The target is the flagellar protein FliT from Paraburkholderia.

Target sequence: MNKPDLLRRVLDLTLQMEHAAQMDDWQSAARLTRERNPLLMSLGRPKSPEALAAIERIRNVTVAVNQRAETACSELSAEYRAAMSKTSGVAAYQRGAGF

Starting nanobody, numbered sequentially along its chain: EVQLLESGGGEVQPGGSLRLSCAASGFTFRDYVMSWYRQAPGKQREWVSVIFMSGNANYAESVKGRFTISRDNAKNTLYLQMSSLRAEDTAVYYCAKAKGPSFFPGGEGLYYWGQGTLVTVKP

The two are predicted to dock like this:
């Protein structure tokens, strides 16, 4: 998968995670996170304003999902939080890519 | 300017079918999550279905198994195939586009809306 298609896939998975969280379906949110995060970690440095904007949107949505997980019942959101913590989400990606 | 134009509504008997269309313009359609909402008289607007850029879809429990969302990215058109219609499905149906890829559910009301198309299921 080339970089533009990979970025598009990561964004799509992130939006699916947000939808799952909105529906309090934290099992699906965790599953989607486990699929998304390795792809996110493989992206590398964005090389265009469009790619940077997409990554900022991925980050903003992920922050919103994490905030919702913190206010959800601990047991319902625990699988999601474990999946996000292991891979460190967007923050780990940004540290690894150096921006 | 983002424009969303719904069509295909009408009157139908219980158990009938309708196909709604939403013609989209003013944005790169294939790059956005698209949704259908509906609003029955005297009720708040409620979510019906979503389709992601991958083509994956999800549905409100009340319509699961009866409605099918789809998209044609070449025609910039969103569809809702409705089957086994019931009186409770009577509503104005709205096509919805998130303002940006990152804001789909993170901010309520961050959508552009069409003007709606009326579906009436006769009792």
């Amino acid at each position: 998968m080339n970089k533009p298609d990979l970025l598009r896939r990561v964004l799509d998975l992130t939006l699916q995670m947000e939808h799952a969280a909105q529906m309090d379906d934290w099992q699906s949110a965790a599953r989607l996170t486990r699929e998304r995060n390795p792809l996110l970690m493989s992206l590398g440095r964005p090389k265009s304003p469009e790619a940077l904007a997409a990554i900022e949107r991925i980050r903003n949505v992920t922050v919103a999902v994490n905030q919702r997980a913190e206010t959800a019942c601990s047991e319902l959101s625990a699988e999601y939080r474990a999946a996000m913590s292991k891979t460190s989400g967007v923050a780990a990606y940004q540290r690894g890519a150096g921006f | 300017e983002v424009q969303l134009l719904e069509s295909g509504g009408g009157e139908v008997q219980p158990g009938g079918s309708l196909r709604l269309s939403c013609a989209a313009s003013g944005f790169t359609f294939r790059d956005y999550v698209m949704s259908w909402y509906r609003q029955a008289p005297g009720k708040q607007r409620e979510w019906v279905s979503v389709i992601f850029m991958s083509g994956n879809a999800n549905y409100a429990e009340s319509v699961k198994g009866r409605f099918t969302i789809s998209r044609d990215n070449a025609k910039n058109t969103l569809y809702l195939q409705m089957s086994s219609l019931r009186a409770e499905d009577t509503a104005v149906y709205y096509c919805a586009k998130a303002k940006g890829p990152s804001f789909f559910p993170g901010g309520e009301g961050l959508y552009y809306w069409g003007q709606g198309t009326l579906v009436t299921v006769k009792p």

None of these binders has been made or tested, so every structure and binding effect is a computed prediction.

## Candidate 1: Y32S

Binder Y32, in CDR1, has no lasting contact with FliT. Y32S leaves the nanobody a stronger binder in the prediction, and this candidate becomes the parent sequence, on which further substitutions are made. The serine has no lasting contact either, so the contacts do not explain the gain.

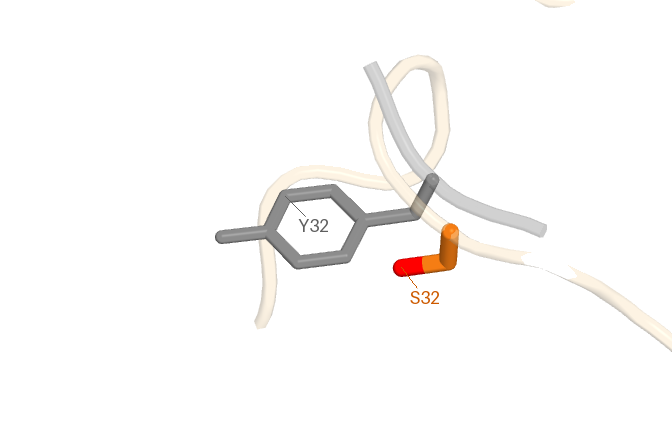
Y32S, with the old side chain gray and the new one orange; target residues, blue in the close-ups, are too distant to appear here. Here and below, any dashes link polar atoms that lie close in one sampled model; the discussion ignores those that don't recur across predictions.

## Candidate 2: S102H

In CDR3, binder S102 hydrogen-bonds to target E18. S102H is predicted to be neutral for binding, and serine stays. Histidine keeps the bond and rests against target E18 and V61, while binder P105 picks up contact with target Q22. The added surface appears to bring no net benefit.

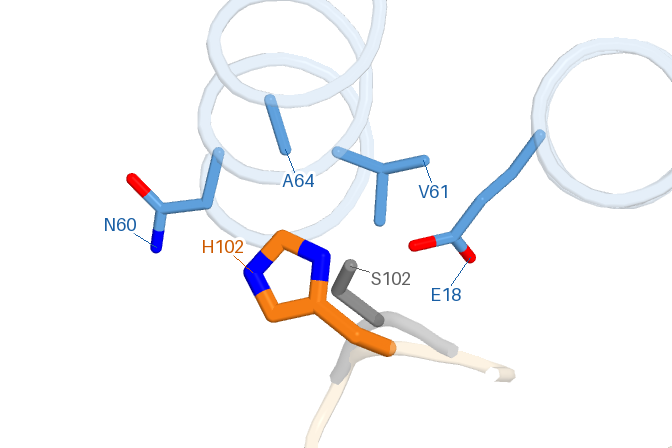
S102H beside target E18, N60, V61 and A64.

## Candidate 3: R30E and V50N

Binder R30, in CDR1, makes a backbone hydrogen bond to target R8, with the two positive charges close together. V50, in CDR2, lies against target H19. With R30E and V50N, the nanobody is expected to bind less readily, and both are dropped.

E30 keeps the backbone bond and ends the pairing of like charges, while N50 trades packing for a hydrogen bond to H19. Losing nonpolar cover for the histidine ring is a plausible cost, but neither substitution is tried separately.

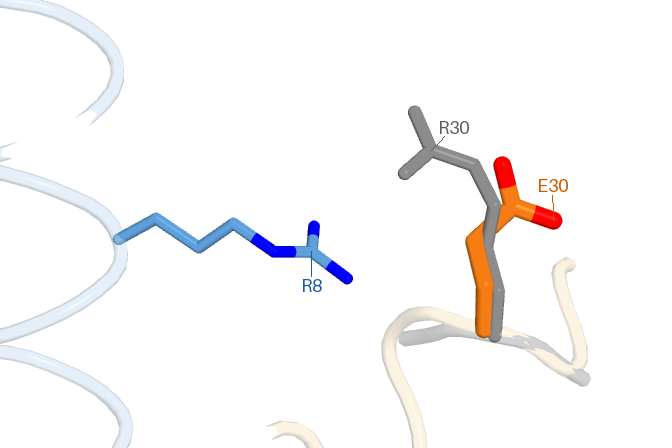
R30E beside target R8.

## Candidate 4: S54Y

Binder S54, in CDR2, hydrogen-bonds to target D12 through both backbone and side chain. With S54Y included, the nanobody is predicted to outbind the parent sequence, and the substitution is carried forward.

Tyrosine gives up those bonds but lies across target R8, R9 and D12, hydrogen-bonding to R8 and the backbone of D5. Binder N56 also settles against target Q16. The likely advantage is reach, since a large side chain can cover the aliphatic stems of the arginines where serine cannot.

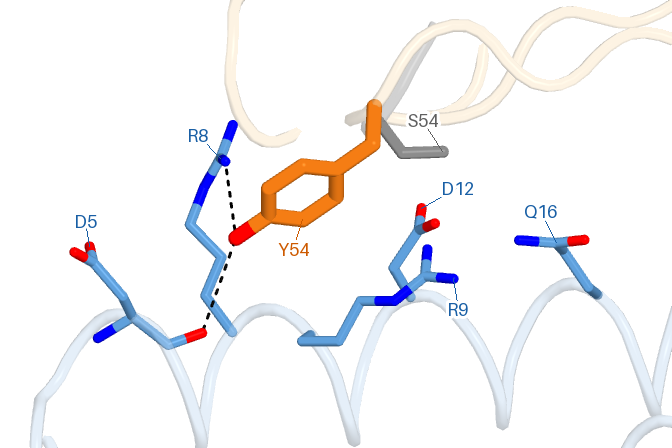
S54Y with target D5, R8, R9, D12 and Q16.

## Candidate 5: G100D and F104L

In CDR3, binder G100 only grazes target R57. F104 makes a backbone hydrogen bond to target E18 and spreads over E18, A21, Q22, A64, V65 and R68. The G100D and F104L variant may well bind as tightly as the parent sequence, as modelled, and is not adopted.

Neither new residue holds a steady contact. Hydrogen bonds also disappear from binder Y54, P101 and F103 to target D5, R57 and E18, respectively. The contacts do not explain why so much loss costs so little.

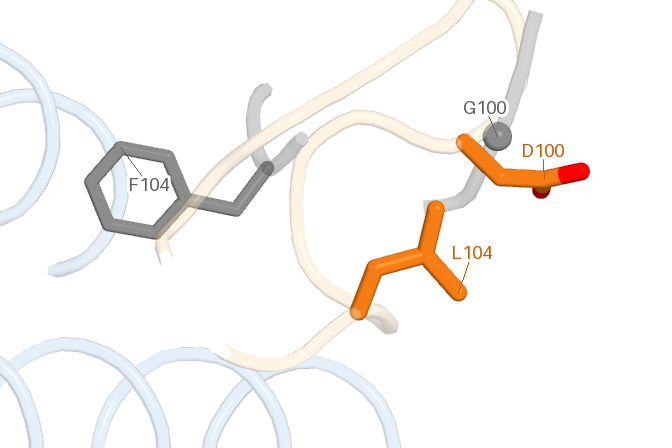
G100D and F104L, with the old binder laid onto the new pose and no target residue near enough to draw.

## Candidate 6: G100D

Binder G100, at the edge of target R57, now changes on its own. G100D leaves the nanobody an equally good binder by prediction, so glycine stays.

The aspartate rests against R57 and forms a salt bridge with it. However, binder P101, S102 and Y54 lose their hydrogen bonds to target R57, E18 and D5, respectively. Those losses, and the cost of stripping water from charged groups, may cancel the new attraction.

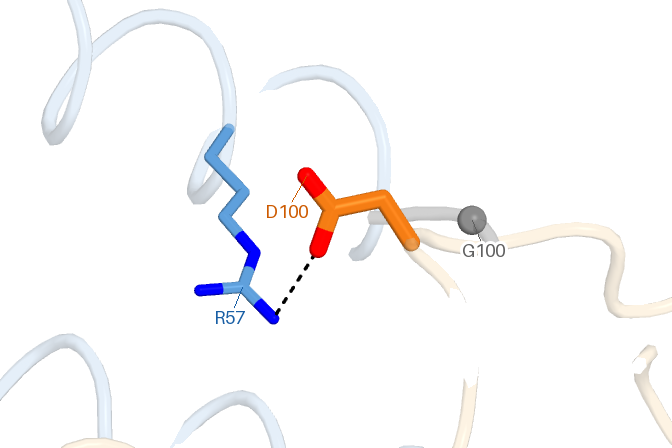
G100D beside target R57.

## Candidate 7: Y54M

Binder Y54 covers target R8, R9 and D12 and hydrogen-bonds to R8 and the D5 backbone. Y54M is computed to be neutral for binding, and tyrosine is retained.

Methionine covers the same three residues without either bond, and binder F104 loses its backbone bond to target E18. This suggests that tyrosine's advantage over serine comes mainly from packing, with the hydroxyl dispensable.

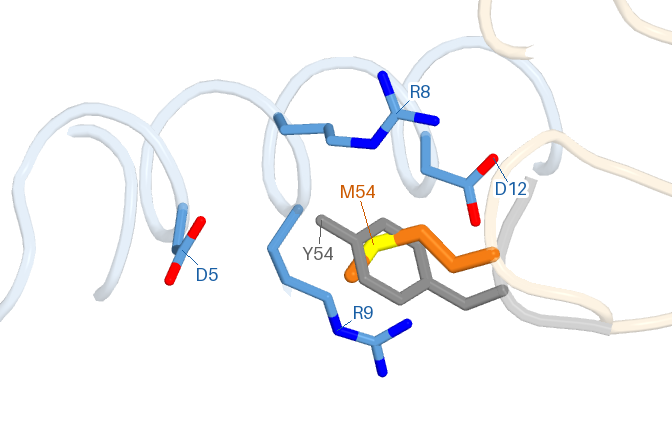
Y54M with target D5, R8, R9 and D12.

## Candidate 8: F103L and P105L

In CDR3, binder F103 lies against target E18 and H19, with a backbone hydrogen bond to E18. P105 has no steady contact in the parent sequence. Carrying F103L and P105L, the nanobody is predicted to bind more readily, and both substitutions join the parent sequence.

L103 keeps the backbone bond and now touches target L15. L105 adds its own backbone bond to target E18 and contacts E18, Q22, A64, V65 and R68. Binder F104 leaves target V65 and R68 and, along with binder N58, gains packing against target H19.

Unlike proline, leucine has a backbone NH to donate, and its side chain can reach the nonpolar patch around target A64 and V65. That is a plausible source of the gain, although the credit cannot be divided between the two substitutions.

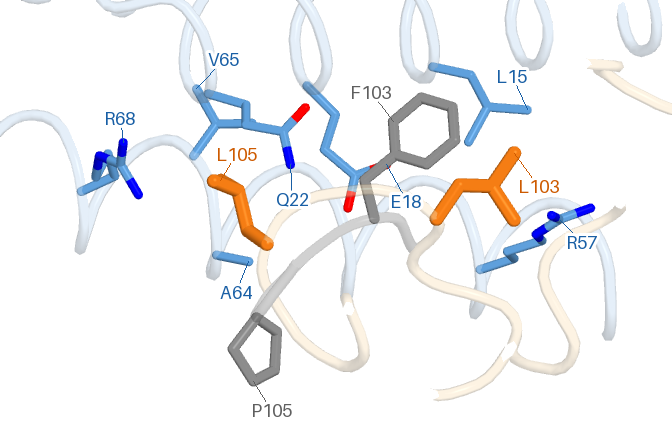
F103L and P105L with target L15, E18, Q22, R57, A64, V65 and R68.

## Candidate 9: L103K

Binder L103 touches target L15 and bonds through its backbone to E18. As long as L103K is included, the nanobody is expected to underperform the parent sequence, so leucine stays.

Lysine keeps the backbone bond but leaves L15, lying against target E18 and hydrogen-bonding to Q22. Binder N58 and F104 lose their packing against target H19, as does P101 against target R57. New loop contacts with target A21, V61 and A64 apparently do not compensate. A charged side chain probably suits this partly nonpolar site poorly and shifts the loop.

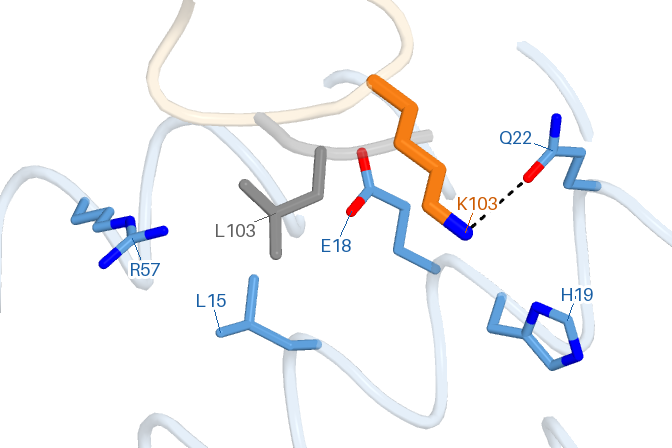
L103K with target L15, E18, H19, Q22 and R57.

## Candidate 10: F104L

Binder F104 now contacts target E18, H19 and Q22, with backbone hydrogen bonds to E18 and Q22. Taken alone, F104L may well match the parent sequence in predicted affinity, and phenylalanine is kept.

Leucine lacks both bonds but rests on target E18, Q22, A64 and V65. Binder L103 moves from target L15 to E18, L105 loses its hold on E18, and N56 gains a hydrogen bond to target Q16. The loop seems to have more than one comparable way to seat its hydrophobic residues.

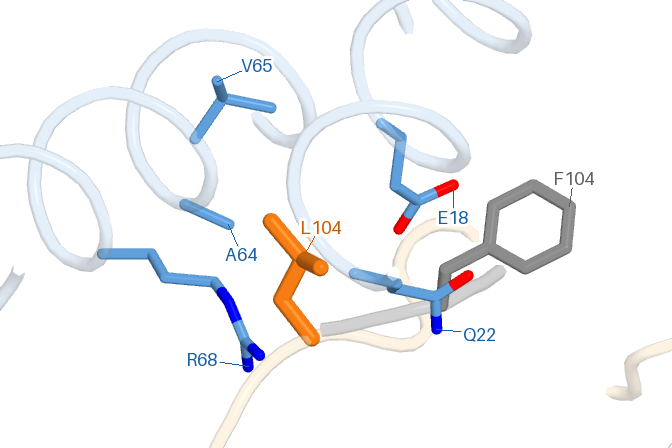
F104L with target E18, Q22, A64, V65 and R68, the old binder laid onto the new pose.

## Candidate 11: L103R

Arginine replaces binder L103, whose side chain touches target L15. L103R leaves the nanobody a weaker binder in the prediction and is set aside.

R103 retains the backbone bond to target E18, lies against H19 and Q22, and hydrogen-bonds to Q22. Binder N58 and F104 again lose packing against target H19, and L105 loses its backbone bond to E18. The loop gains the same contacts with target A21, V61 and A64 as it does with lysine, supporting the inference that a long cation here leads to a poorer arrangement.

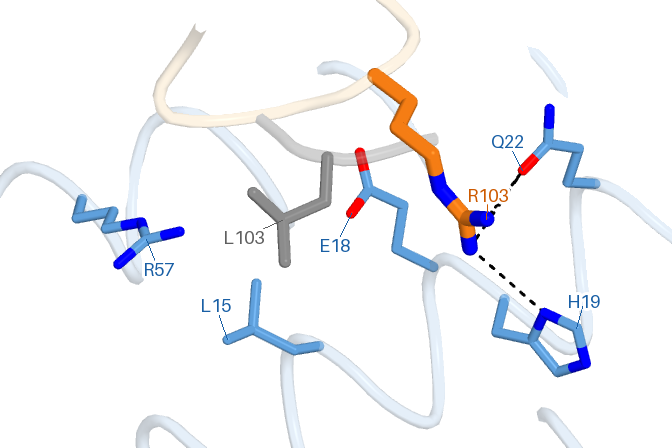
L103R with target L15, E18, H19, Q22 and R57.

## Candidate 12: Y54S and L103F

Two binder positions return to their starting residues: Y54, which covers target R8, R9 and D12, and L103, which touches target L15. Y54S with L103F is predicted to be unfavorable for binding, and neither is kept.

Serine recovers its bonds to target D12, and binder N56 bonds to target Q16, but tyrosine's packing is gone. F103 holds only the backbone bond to target E18. Candidate 4 makes Y54S a likely contributor, while the share of L103F is unknown.

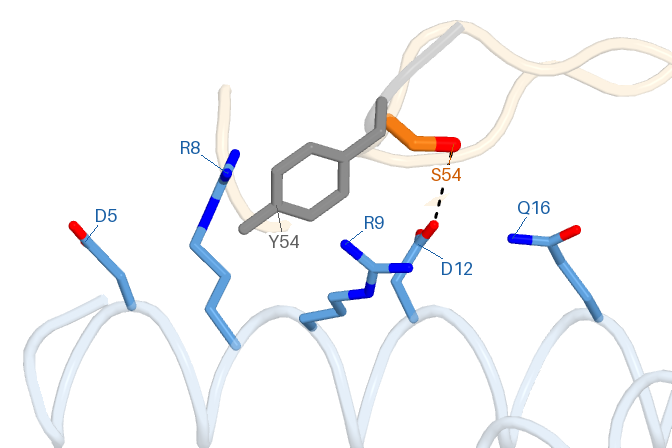
Y54S with target D5, R8, R9, D12 and Q16.

## Candidate 13: E108N

Binder E108, in CDR3, makes no sustained contact with FliT. With E108N, the nanobody is expected to bind as before, and the parent sequence is unchanged. Asparagine makes no sustained contact either, so this charge appears to matter little to the interface.

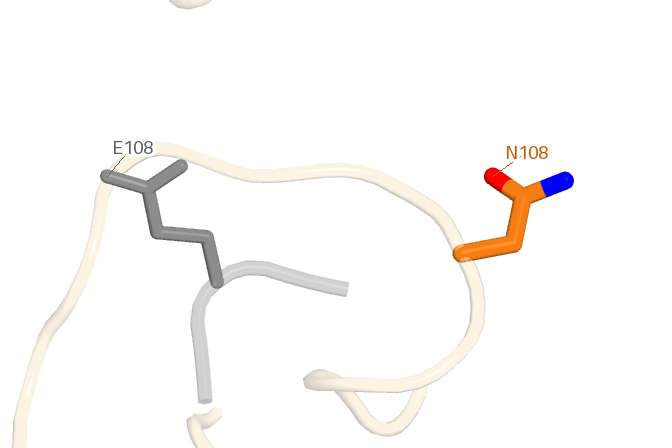
E108N, with the old binder laid onto the new pose and no target residue close enough to show.

## Candidate 14: G100L and L103Q

Binder G100 just brushes target R57, and L103 sits against target L15. With G100L and L103Q included, the nanobody is predicted to bind less well than the parent sequence, and both are dropped.

L100 rests on R57, while Q103 keeps its backbone bond but moves its side chain from L15 to target E18. Binder L105 loses E18, and F104 leaves target H19 for A21, A64 and V65. The resemblance to the lysine and arginine candidates points toward the polar residue at 103, although G100L cannot be excluded.

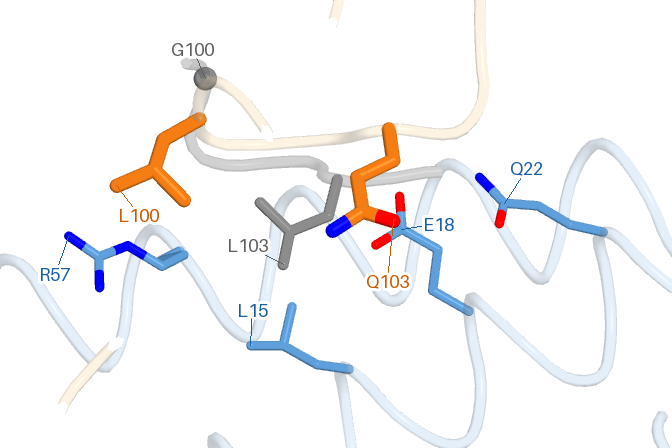
G100L and L103Q with target L15, E18, Q22 and R57.

## Candidate 15: Y54S and L103Y

Binder Y54 spans target R8, R9 and D12, while L103 meets target L15. As modelled, the Y54S and L103Y variant binds less tightly than the parent sequence, and it is not adopted.

The contacts repeat those of candidate 12: binder S54 bonds to target D12, N56 bonds to target Q16, and Y103 keeps only its backbone bond to target E18. Lost packing at 54 could account for both results, so neither establishes the cost of an aromatic residue at 103.

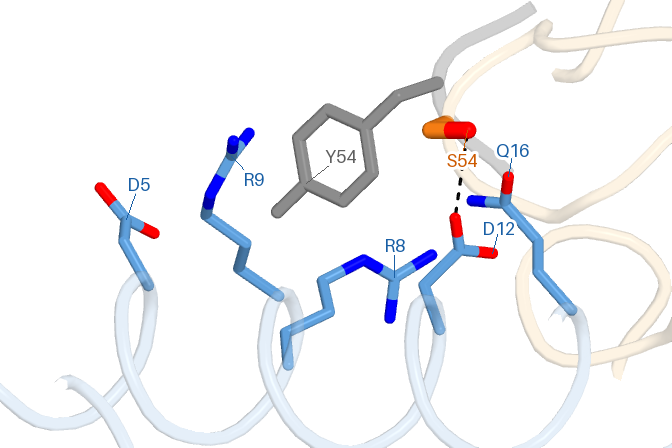
Y54S among target D5, R8, R9, D12 and Q16.

## Candidate 16: F52K and E108R

Binder F52, in CDR2, lies across target L15, Q16 and H19, whereas E108 has no steady partner. F52K and E108R leave the nanobody a far weaker binder by prediction, and both are rejected.

The complex cannot be placed reliably, so new contacts are unknown. F52K is the likelier cause, since it puts a charge where an aromatic ring covers the middle of the target helix. Position 108 tolerates asparagine, but reversing its charge is not tested alone.

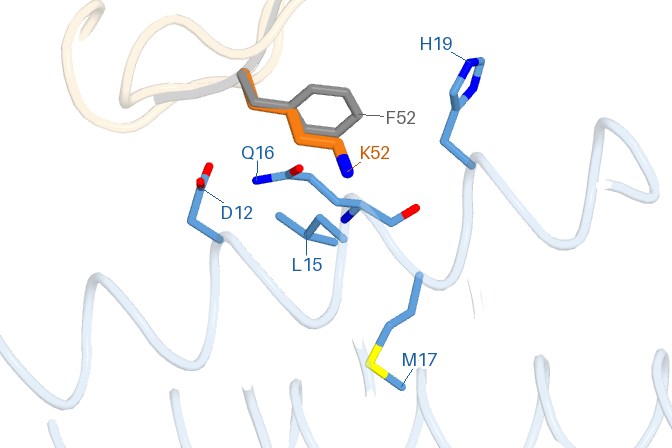
F52K with target D12, L15, Q16, M17 and H19, the variant laid onto the earlier design's pose.

## Candidate 17: P101G and L103M

Binder P101 rests on target R57 and bonds to it through the backbone, and L103 contacts target L15. P101G with L103M is computed to be neutral for binding, and the parent sequence stands.

G101 and M103 keep their backbone bonds to target R57 and E18, respectively, but lose the packing. Unless the two substitutions offset each other, contact with L15 is not essential, and a nonpolar character at 103 may matter more.

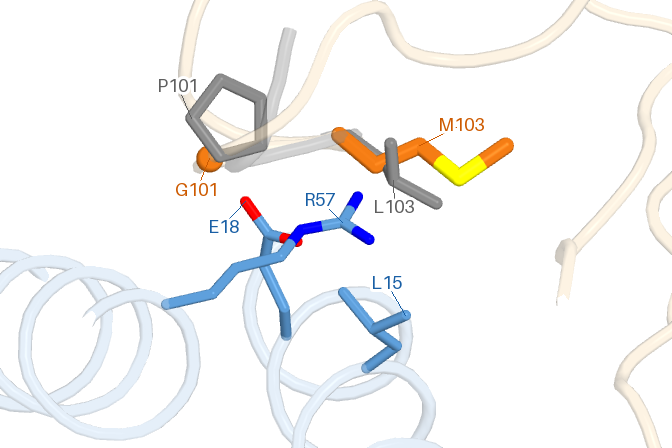
P101G and L103M with target L15, E18 and R57.

## The resulting design and what FliT favors

The best design is candidate 8, which carries Y32S, S54Y, F103L and P105L and is predicted to bind far better than the starting nanobody.

Final sequence: EVQLLESGGGEVQPGGSLRLSCAASGFTFRDSVMSWYRQAPGKQREWVSVIFMYGNANYAESVKGRFTISRDNAKNTLYLQMSSLRAEDTAVYYCAKAKGPSLFLGGEGLYYWGQGTLVTVKP

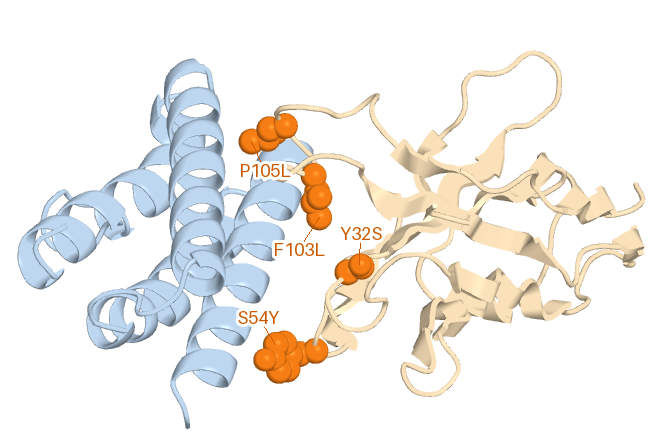
The final complex, with the target pale blue, the binder pale orange and the side chains that differ from the start as orange spheres.

The predictions favor broad packing along the target helix from R8 to M23. In the confidently modelled final complex, binder V33, W47, V50, F52 and N58 together cover target L15, Q16, H19 and M23. Binder M53 lies against target R8, L11 and D12, and binder D31 forms a salt bridge with R8. Binder position 54 does better with a large side chain, tyrosine or methionine, than with serine. Serine is preferred to tyrosine at 32, for reasons the contacts leave open.

In CDR3, the predictions favor hydrophobic residues at 103 to 105, whose backbones all hydrogen-bond to target E18 in the final design. Leucine suits 103, with methionine tolerated alongside P101G. Phenylalanine or leucine serves at 104, and leucine at 105 reaches target A64, V65 and R68. Extra contacts from binder D100 or H102 offer no predicted gain.

The predictions argue against positive charge at binder position 103 and against serine at 54. On the less certain evidence of paired substitutions, they also discourage glutamine at 103, asparagine at 50 and especially lysine in place of F52.